# Side-chain swaps in a minibinder against Cmr4

The surface covered by this binder combined strands, loops and short helical segments, with exposed hydrophobic side chains lying among charged groups and accessible backbone. It belonged to Cmr4, a type III-B CRISPR module RAMP protein from Pseudomonadota.

Target sequence: MQSLNQNLIMNMVAQTSIHAGAGQALSVIDLPIQRESHTQFPVIFGSSLKGALRFRASQVLNDNKKLVNVFGADSQSEDTFAGAIMISDAKLLLLPVRSLNGYFKWVTCPALLRRYANDCERAGVNAENLANLNLNINQTEVLVVENKSDKLFLEEFLLSVKVDNTLQAVAKFIAENFKLDETAVNEQLAVVSDDMFTYLAQNSTPVNAHIALDENKTVKKGALWYEETLPSDTVMYSLISCTSSRGKKEDKLEPQQVADVLTGEVLPQDNRYLQVGGNETVGMGWFAVQFSQQAAQ

Starting binder, 77 residues: MTTEEMLAELARLRRRLIADPDDEEAIDQFLRLIDRLAEENAGNQDVLNRVARMKLQVTRAHPELKEKFARWYKENS

Structure prediction before any mutation:
């Protein structure tokens, strides 16, 4: 059997606030985050992820040939060719939402669980426990693994709690793939309706306002601007497809070798942290990363 | 007007702009009220964040308002 691609899921857990900026229109200084055009869910575009991975690779690889074979030749190279990886947008899976009960919940919805299952299956990762879910939930309900109360606040909404035993397998799968504490996932996972999730994803991201004063302590017109972020503990993932490298034949990497550069050299098991976005100097933008892939055979 | 009354009025203007992004009177009133709230509450981060969220909500609903707001400030600065 000939394998043309080696696929990975790059599972990501925010260690800090994240700002993957949407870019600026001329004459606008507000800093919203990137969002999917059709859902308005927070996203990190694949080009932003590829840039972050290429930058990290340039810092840790001692072999420029590997860098250009995996990420593509730059304009300074005597050869020009495409890279050997295709990186999807990072998609939201769990959104941290504040609860008045004293701590946050990792909130998700059936549509996002199905999406993660489908993306895992495209990568050859068995996700049958998510793919076979049949969750019945209305806008006033929240499904949990463990119940300590019959009511739960998520932001300003008071929801009726229902235990759903099928979520234990979901929590375990997520905890394993993202290297999260399974006990914490069991306690904090909350599944809401697709409509409730859409509201939270569009309206519950942190917004931090900034204001400039002149030397006379007077606010200038239009001095108010904001930065939107994803909070710490946001859970996202991206699909990476690895092909054979396209550079010089003597330097060729096969798909699994390309994947091994990413998982073993760029983000080795003892140092799997990736900075995304422009706020590195203020300590923001850091993800802990784990990879899921089909077992070699 | 109190800060809370101004925030309530800003929310009303937000609803008007979400309903009709071409409402030039609402744009004018919304931006003037944002500037007034920012000036009067420069030391109150909670108020500033609430104002910023309303601005975000309006421009997310109608992205063309980003340019209309920028034009308004250019014409009224």
């Amino acid at each position: 059997m000939q394998s043309l691609n080696q696929n990975l899921i790059m599972n990501m857990v925010a260690q800090t606030s994240i700002h993957a900026g949407a870019g600026q229109a001329l004459s606008v200084i507000d800093l919203p985050i990137q969002r999917e055009s059709h859902t308005q869910f927070p996203v990190i575009f694949g080009s932003s992820l590829k840039g972050a991975l290429r930058f990290r690779a340039s810092q840790v690889l001692n072999d420029n040939k590997k860098l250009v074979n995996v990420f593509g030749a730059d304009s300074q190279s005597e050869d020009t060719f495409a890279g050997a990886i295709m990186i999807s947008d990072a998609k939201l899976l769990l959104l941290p939402v504040r609860s008045l009960n004293g701590y946050f919940k990792w909130v998700t919805c059936p549509a996002l669980l199905r999406r993660y299952a489908n993306d895992c299956e495209r990568a050859g990762v068995n996700a049958e426990n998510l793919a076979n879910l049949n969750l019945n939930i209305n806008q006033t309900e929240v499904l949990v693994v463990e119940n300590k109360s019959d009511k739960l606040f998520l932001e300003e909404f008071l929801l009726s709690v229902k235990v759903d035993n099928t979520l234990q397998a979901v929590a375990k799968f997520i905890a394993e793939n993202f290297k999260l504490d399974e006990t914490a996932v069991n306690e904090q996972l909350a599944v809401v309706s697709d409509d409730m999730f859409t509201y939270l994803a569009q309206n519950s991201t942190p917004v931090n306002a900034h204001i400039a004063l002149d030397e006379n302590k007077t606010v200038k017109k239009g001095a108010l601007w904001y930065e939107e972020t994803l909070p710490s503990d946001t859970v996202m993932y991206s699909l990476i497809s690895c092909t054979s490298s396209r550079g010089k034949k003597e330097d060729k990497l096969e798909p699994q070798q390309v994947a091994d550069v990413l998982t073993g050299e760029v983000l080795p098991q003892d140092n799997r942290y990736l900075q995304v976005g422009g706020n590195e100097t203020v300590g923001m933008g850091w993800f802990a990363v784990q990879f899921s892939q089909q077992a070699a055979q | 007007m109190t800060t809370e009354e101004m925030l309530a009025e800003l929310a009303r203007l937000r609803r008007r702009l979400i309903a009709d992004p071409d409402d030039e009177e609402a744009i004018d009133q919304f931006l003037r009220l944002i500037d007034r709230l920012a000036e009067e509450n420069a030391g109150n981060q909670d108020v500033l964040n609430r104002v910023a969220r309303m601005k975000l909500q309006v421009t997310r609903a109608h992205p063309e308002l980003k340019e209309k707001f920028a034009r308004w400030y250019k014409e009224n600065s």

Binder helix 3 lay across target Ala209, Tyr226 and Glu228. Helix 2 met target Val219 and Leu224, while helix 4 reached target Ser27. Every structure and binding outcome here was predicted from a model of the interface, not measured. Each variant was built on the baseline, the best design up to that point, and compared with it.

## L56W and K66H

Under L56W and K66H, the predicted interface became stronger. Leu56 in helix 3 had rested against target Tyr226 and Glu228; the larger tryptophan also reached Asn203 and Val207 and hydrogen-bonded to Glu228. In helix 4, His66 settled against target Val28 and Pro32, which lysine had only grazed.

Binder Thr59 gained a hydrogen bond to target Tyr226, although binder Arg60 lost its salt bridge to Glu228. Fuller packing probably outweighed the losses, but neither swap could be credited alone. Both entered the baseline.

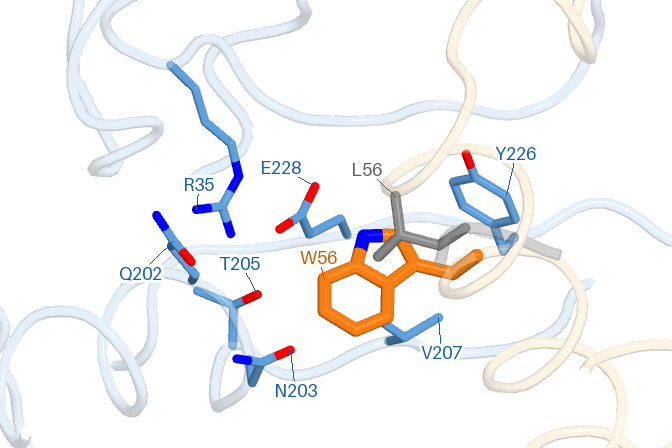
L56W near target Asn203, Val207, Tyr226 and Glu228, with the old side chain gray, the new one orange and target residues blue. Dashes in these pictures mark polar contacts in a single prediction; the discussion ignores those that don't recur across predictions.

## L48A and E67D

According to the prediction, L48A and E67D made the binder far worse at holding the target. Leu48 in helix 3 had packed against target Ile211, which alanine scarcely reached. Asp67 in helix 4 gave up only glancing contacts with target Leu26 and Val28, so lost hydrophobic packing at position 48 was the likelier cause.

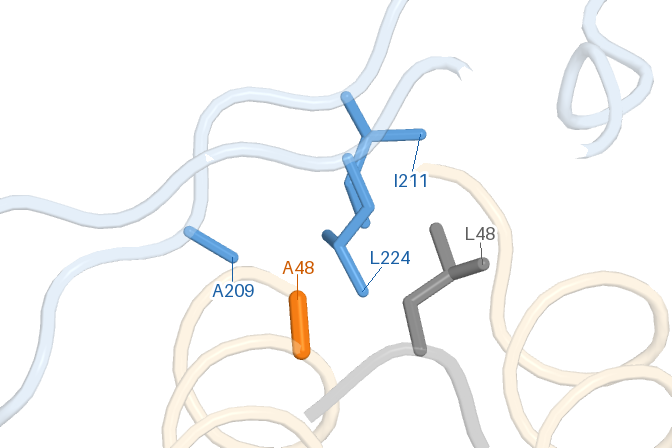
L48A beside target Ala209, Ile211 and Leu224.

## A52K and K74G

When A52K and K74G were modeled, the complex was greatly destabilized, and no reliable placement emerged. Ala52 in helix 3 had sat against target Ala209 and Tyr226, where a long, charged lysine probably lacked room. Binder Lys74 had made no consistent target contact, but glycine could have loosened helix 4.

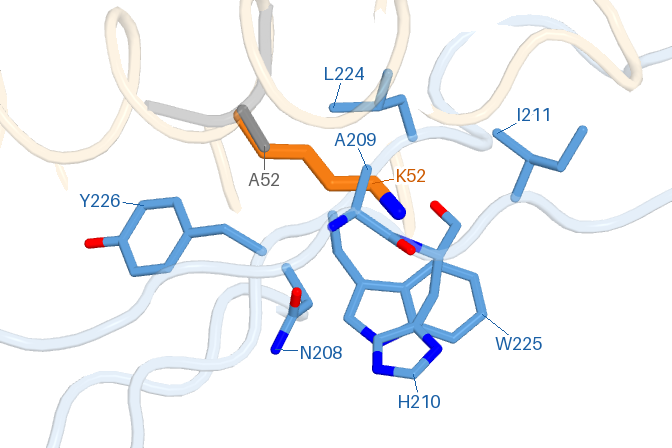
A52K laid onto the earlier design's pose, near target Ala209, Ile211 and Tyr226.

## K55M and N76Y

The K55M and N76Y variant was expected to bind far less tightly than the baseline. Lys55 in helix 3 had formed a salt bridge with target Asp30, hydrogen-bonded to the Leu224 backbone and leaned on Tyr226. Methionine could supply neither polar interaction. Asn76 in helix 4 had made a backbone hydrogen bond to target Lys221. The variant's position was too uncertain to reveal new contacts.

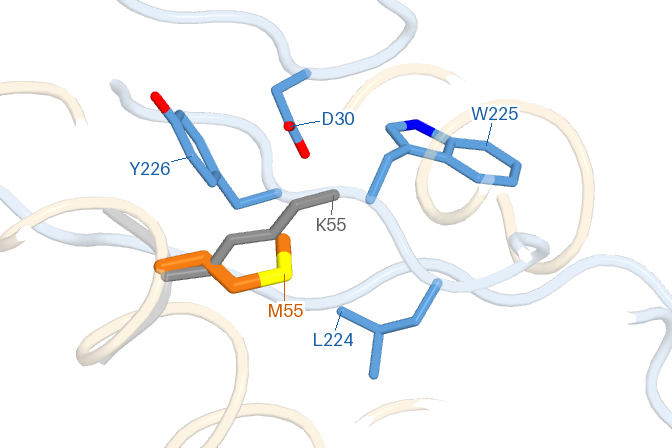
K55M laid onto the earlier design's pose, near target Asp30, Leu224 and Tyr226.

## L48F and K55N

With L48F and K55N, the computed interface became much weaker, and the binder could not be placed reliably. Short, neutral asparagine could not reproduce the salt bridge to target Asp30, a plausible cause, although phenylalanine might also have fitted poorly against target Ile211.

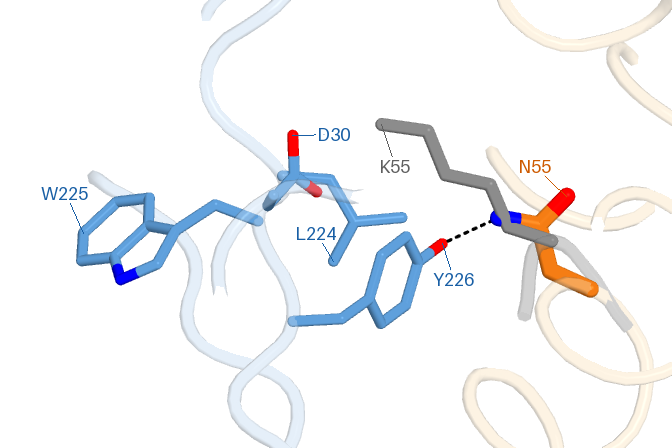
K55N with target Asp30, Leu224, Trp225 and Tyr226.

## E39Q and K55R

E39Q and K55R left the binder's predicted hold about the same. Arg55 preserved the salt bridge to target Asp30 and the contacts with Leu224 and Tyr226, suggesting that a long, positive side chain suited this site. In helix 2, Gln39 met target Val219 more fully than glutamate had, while binder Ile34 lost target Leu224. Neither swap was kept.

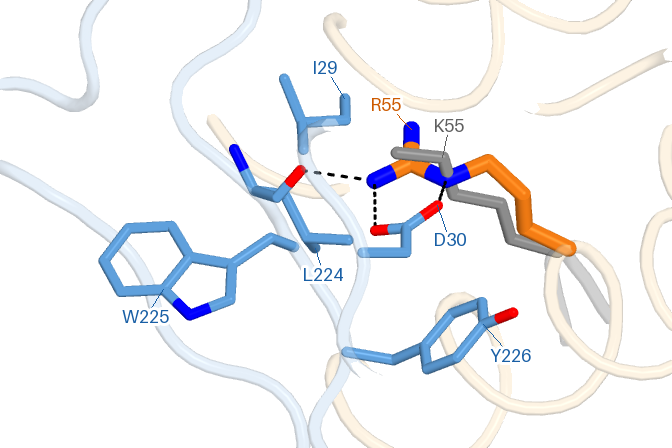
K55R beside target Ile29, Asp30, Leu224 and Tyr226.

## A38L and K55L

Modeling A38L and K55L greatly destabilized the complex. The binder adopted a different pose, with Leu55 against target Leu100 and Phe153, and Leu38 brushing target Phe153 and Leu158. Losing the charge pair with target Asp30 may have released it. Alternatively, leucine may have crowded the spot where Ala38 of helix 2 had met target Leu224.

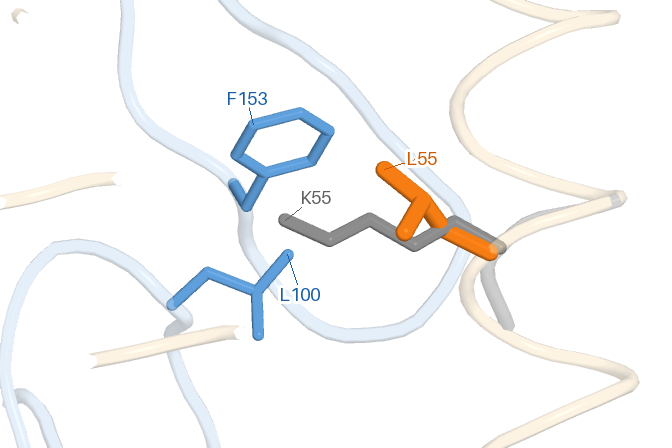
K55L near target Leu100 and Phe153, with the old binder laid onto the new pose.

## N49R and K74L

The N49R and K74L variant was predicted to bind about as well as the baseline. Asn49 in helix 3 had hydrogen-bonded to the backbone of target Ala209, whereas arginine merely skimmed Val207 and Ala209. Binder position 74 still lacked a stable partner. The hydrogen bond thus appeared dispensable, and the baseline stood.

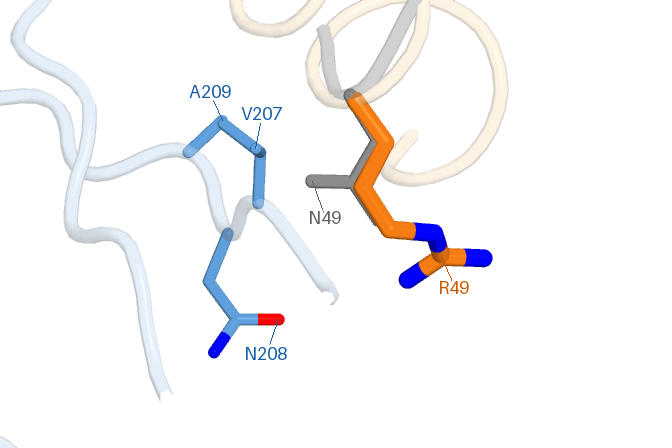
N49R near target Val207, Asn208 and Ala209.

## L48Y and N76Y

Under L48Y and N76Y, the modeled interface became neither appreciably stronger nor weaker. Tyr48 retained target Ile211 and added Leu224, while Tyr76 exchanged a backbone hydrogen bond to target Lys221 for packing. Neither was kept, but tolerance of N76Y here pointed to K55M as the cause of their earlier joint loss.

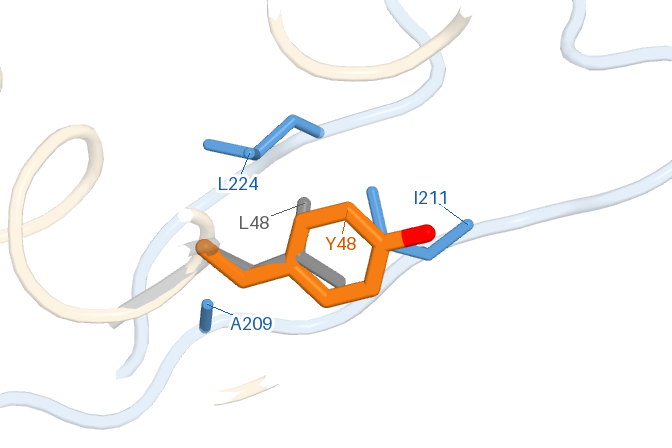
L48Y beside target Ala209, Ile211 and Leu224.

## L48G and K55R

According to the prediction, L48G and K55R left the binder far worse at holding the target. Gly48 lost target Ile211 and only grazed Val207. Arg55 kept its salt bridge to target Asp30 but lacked the hydrogen bond to Leu224. Because K55R had been tolerated before, suspicion fell on glycine, which offers no side chain and tends to weaken helices.

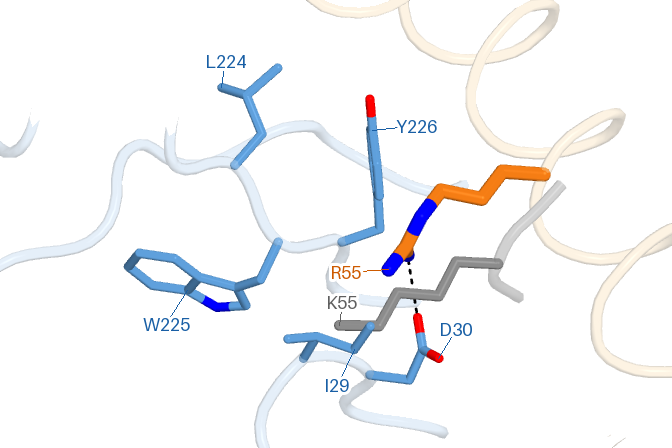
K55R with target Ile29, Asp30, Leu224 and Tyr226.

## E39I and L48Y

When E39I and L48Y were modeled, the stability of the complex was essentially unaffected. Ile39 gained packing against target Val219, and Tyr48 again spanned target Ile211 and Leu224. Binder Ala38 lost its own contact with Leu224, perhaps offsetting these gains. The baseline was retained.

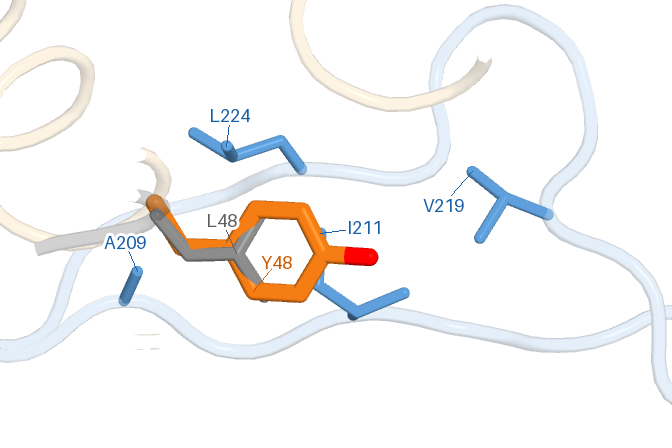
L48Y with target Ala209, Ile211, Val219 and Leu224.

## R53H and A70S

The R53H and A70S variant was expected to bind less tightly than the baseline. Arg53 in helix 3 had hydrogen-bonded to the backbone of target Asn203 and Thr205; the shorter histidine only brushed Val207. Ser70 in helix 4 met target Ser27 as alanine had, so the missing hydrogen bonds offered the better explanation.

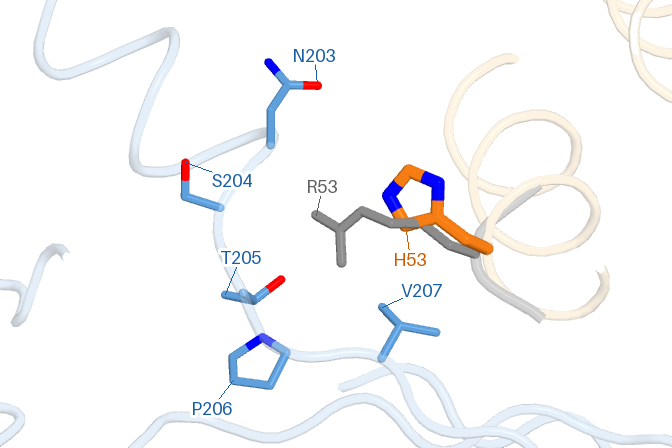
R53H beside target Asn203, Thr205 and Val207.

## E39D and R60Q

With E39D and R60Q, the interface kept roughly its predicted strength. Asp39 gained a hydrogen bond to the backbone of target Val219. In helix 3, Gln60 surrendered arginine's hydrogen bonds to target Gln40 and the Gln202 backbone, but also removed a positive charge from beside target Arg35. These effects may have canceled, and neither swap was adopted.

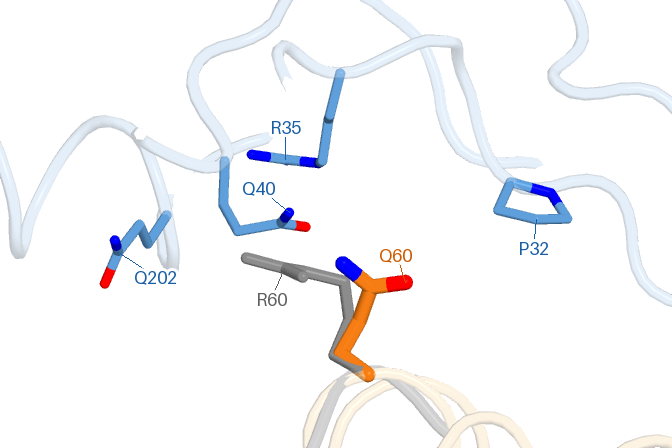
R60Q near target Pro32, Arg35, Gln40 and Gln202.

## E39M and Q45N

E39M and Q45N were predicted to make the binder better at holding the target. Met39 packed against target Val219, which glutamate had scarcely touched, while Asn45 in helix 3 lost glutamine's hydrogen bond to the target Ala209 backbone. Flexible, nonpolar methionine plausibly suited valine. However, glutamine and isoleucine had also packed there in variants that brought no gain, so the contacts did not fully explain the result. Both swaps entered the baseline.

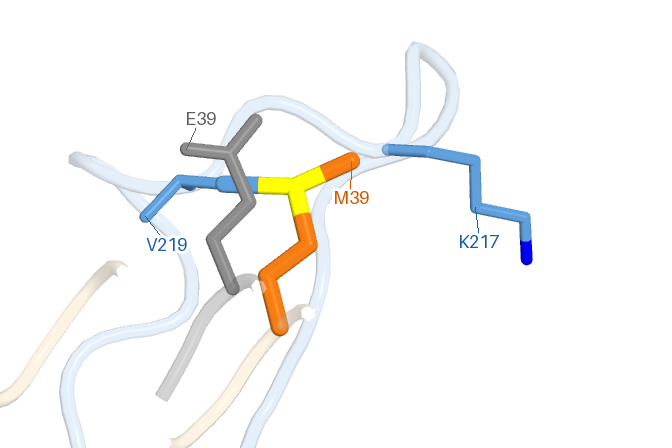
E39M beside target Lys217 and Val219.

## R53Y and H66K

When R53Y and H66K were modeled, the complex was strongly destabilized. Tyr53 kept contact with target Val207 and the Asn203 backbone but lost the hydrogen bond to Thr205. Lys66 retained target Val28 but lost Pro32. Either loss could have contributed, and both swaps were discarded.

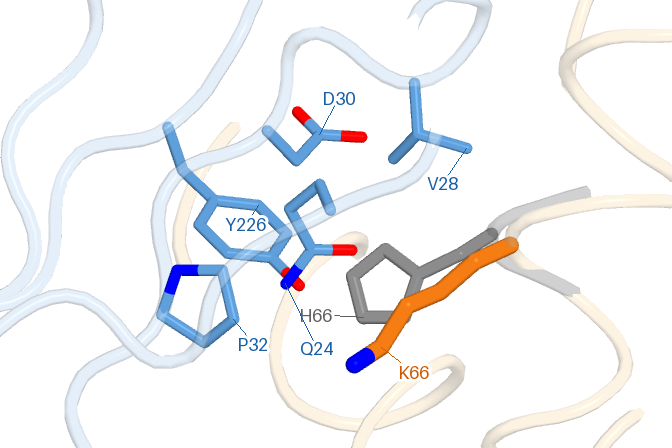
H66K near target Val28, Asp30 and Pro32.

## The design with E39M, Q45N, L56W and K66H

The best design overall carried these four swaps. It was predicted to bind better than the starting binder, and its interface was modeled with confidence.

Final sequence: MTTEEMLAELARLRRRLIADPDDEEAIDQFLRLIDRLAMENAGNNDVLNRVARMKWQVTRAHPELHEKFARWYKENS

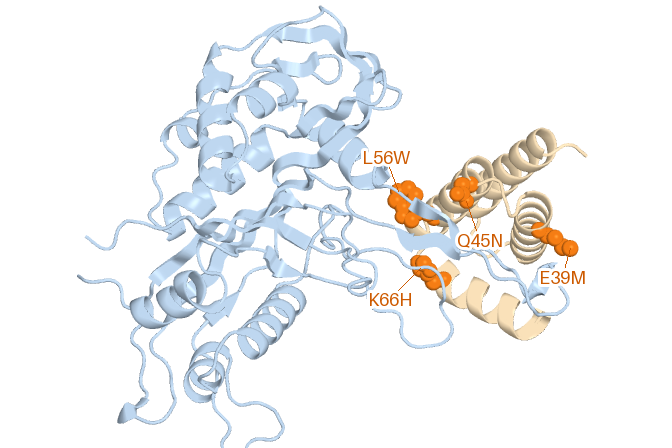
The whole final complex, with the target pale blue, the binder pale orange and side chains that differ from the start as orange spheres.

## What the predictions favored against Cmr4

Binder helix 3 carried most of the interface. The predictions favored lysine or arginine at position 55, facing target Asp30; leucine or tyrosine at 48, covering target Ile211; a small alanine at 52; and arginine at 53, reaching the target backbone. Tryptophan at 56 with histidine at 66 improved predicted binding, as did methionine at 39 with asparagine at 45, though each was supported only as a pair. Binder positions 49, 60 and 76 tolerated the swaps tried.

The changes to avoid, as inferred from paired swaps, were a neutral residue at 55, a tiny one at 48, a long charged one at 52 and an aromatic ring at 53. Extra contacts did not reliably improve predicted binding, and every variant that matched or beat its baseline preserved both the charge pair with target Asp30 and the packing against target Ile211.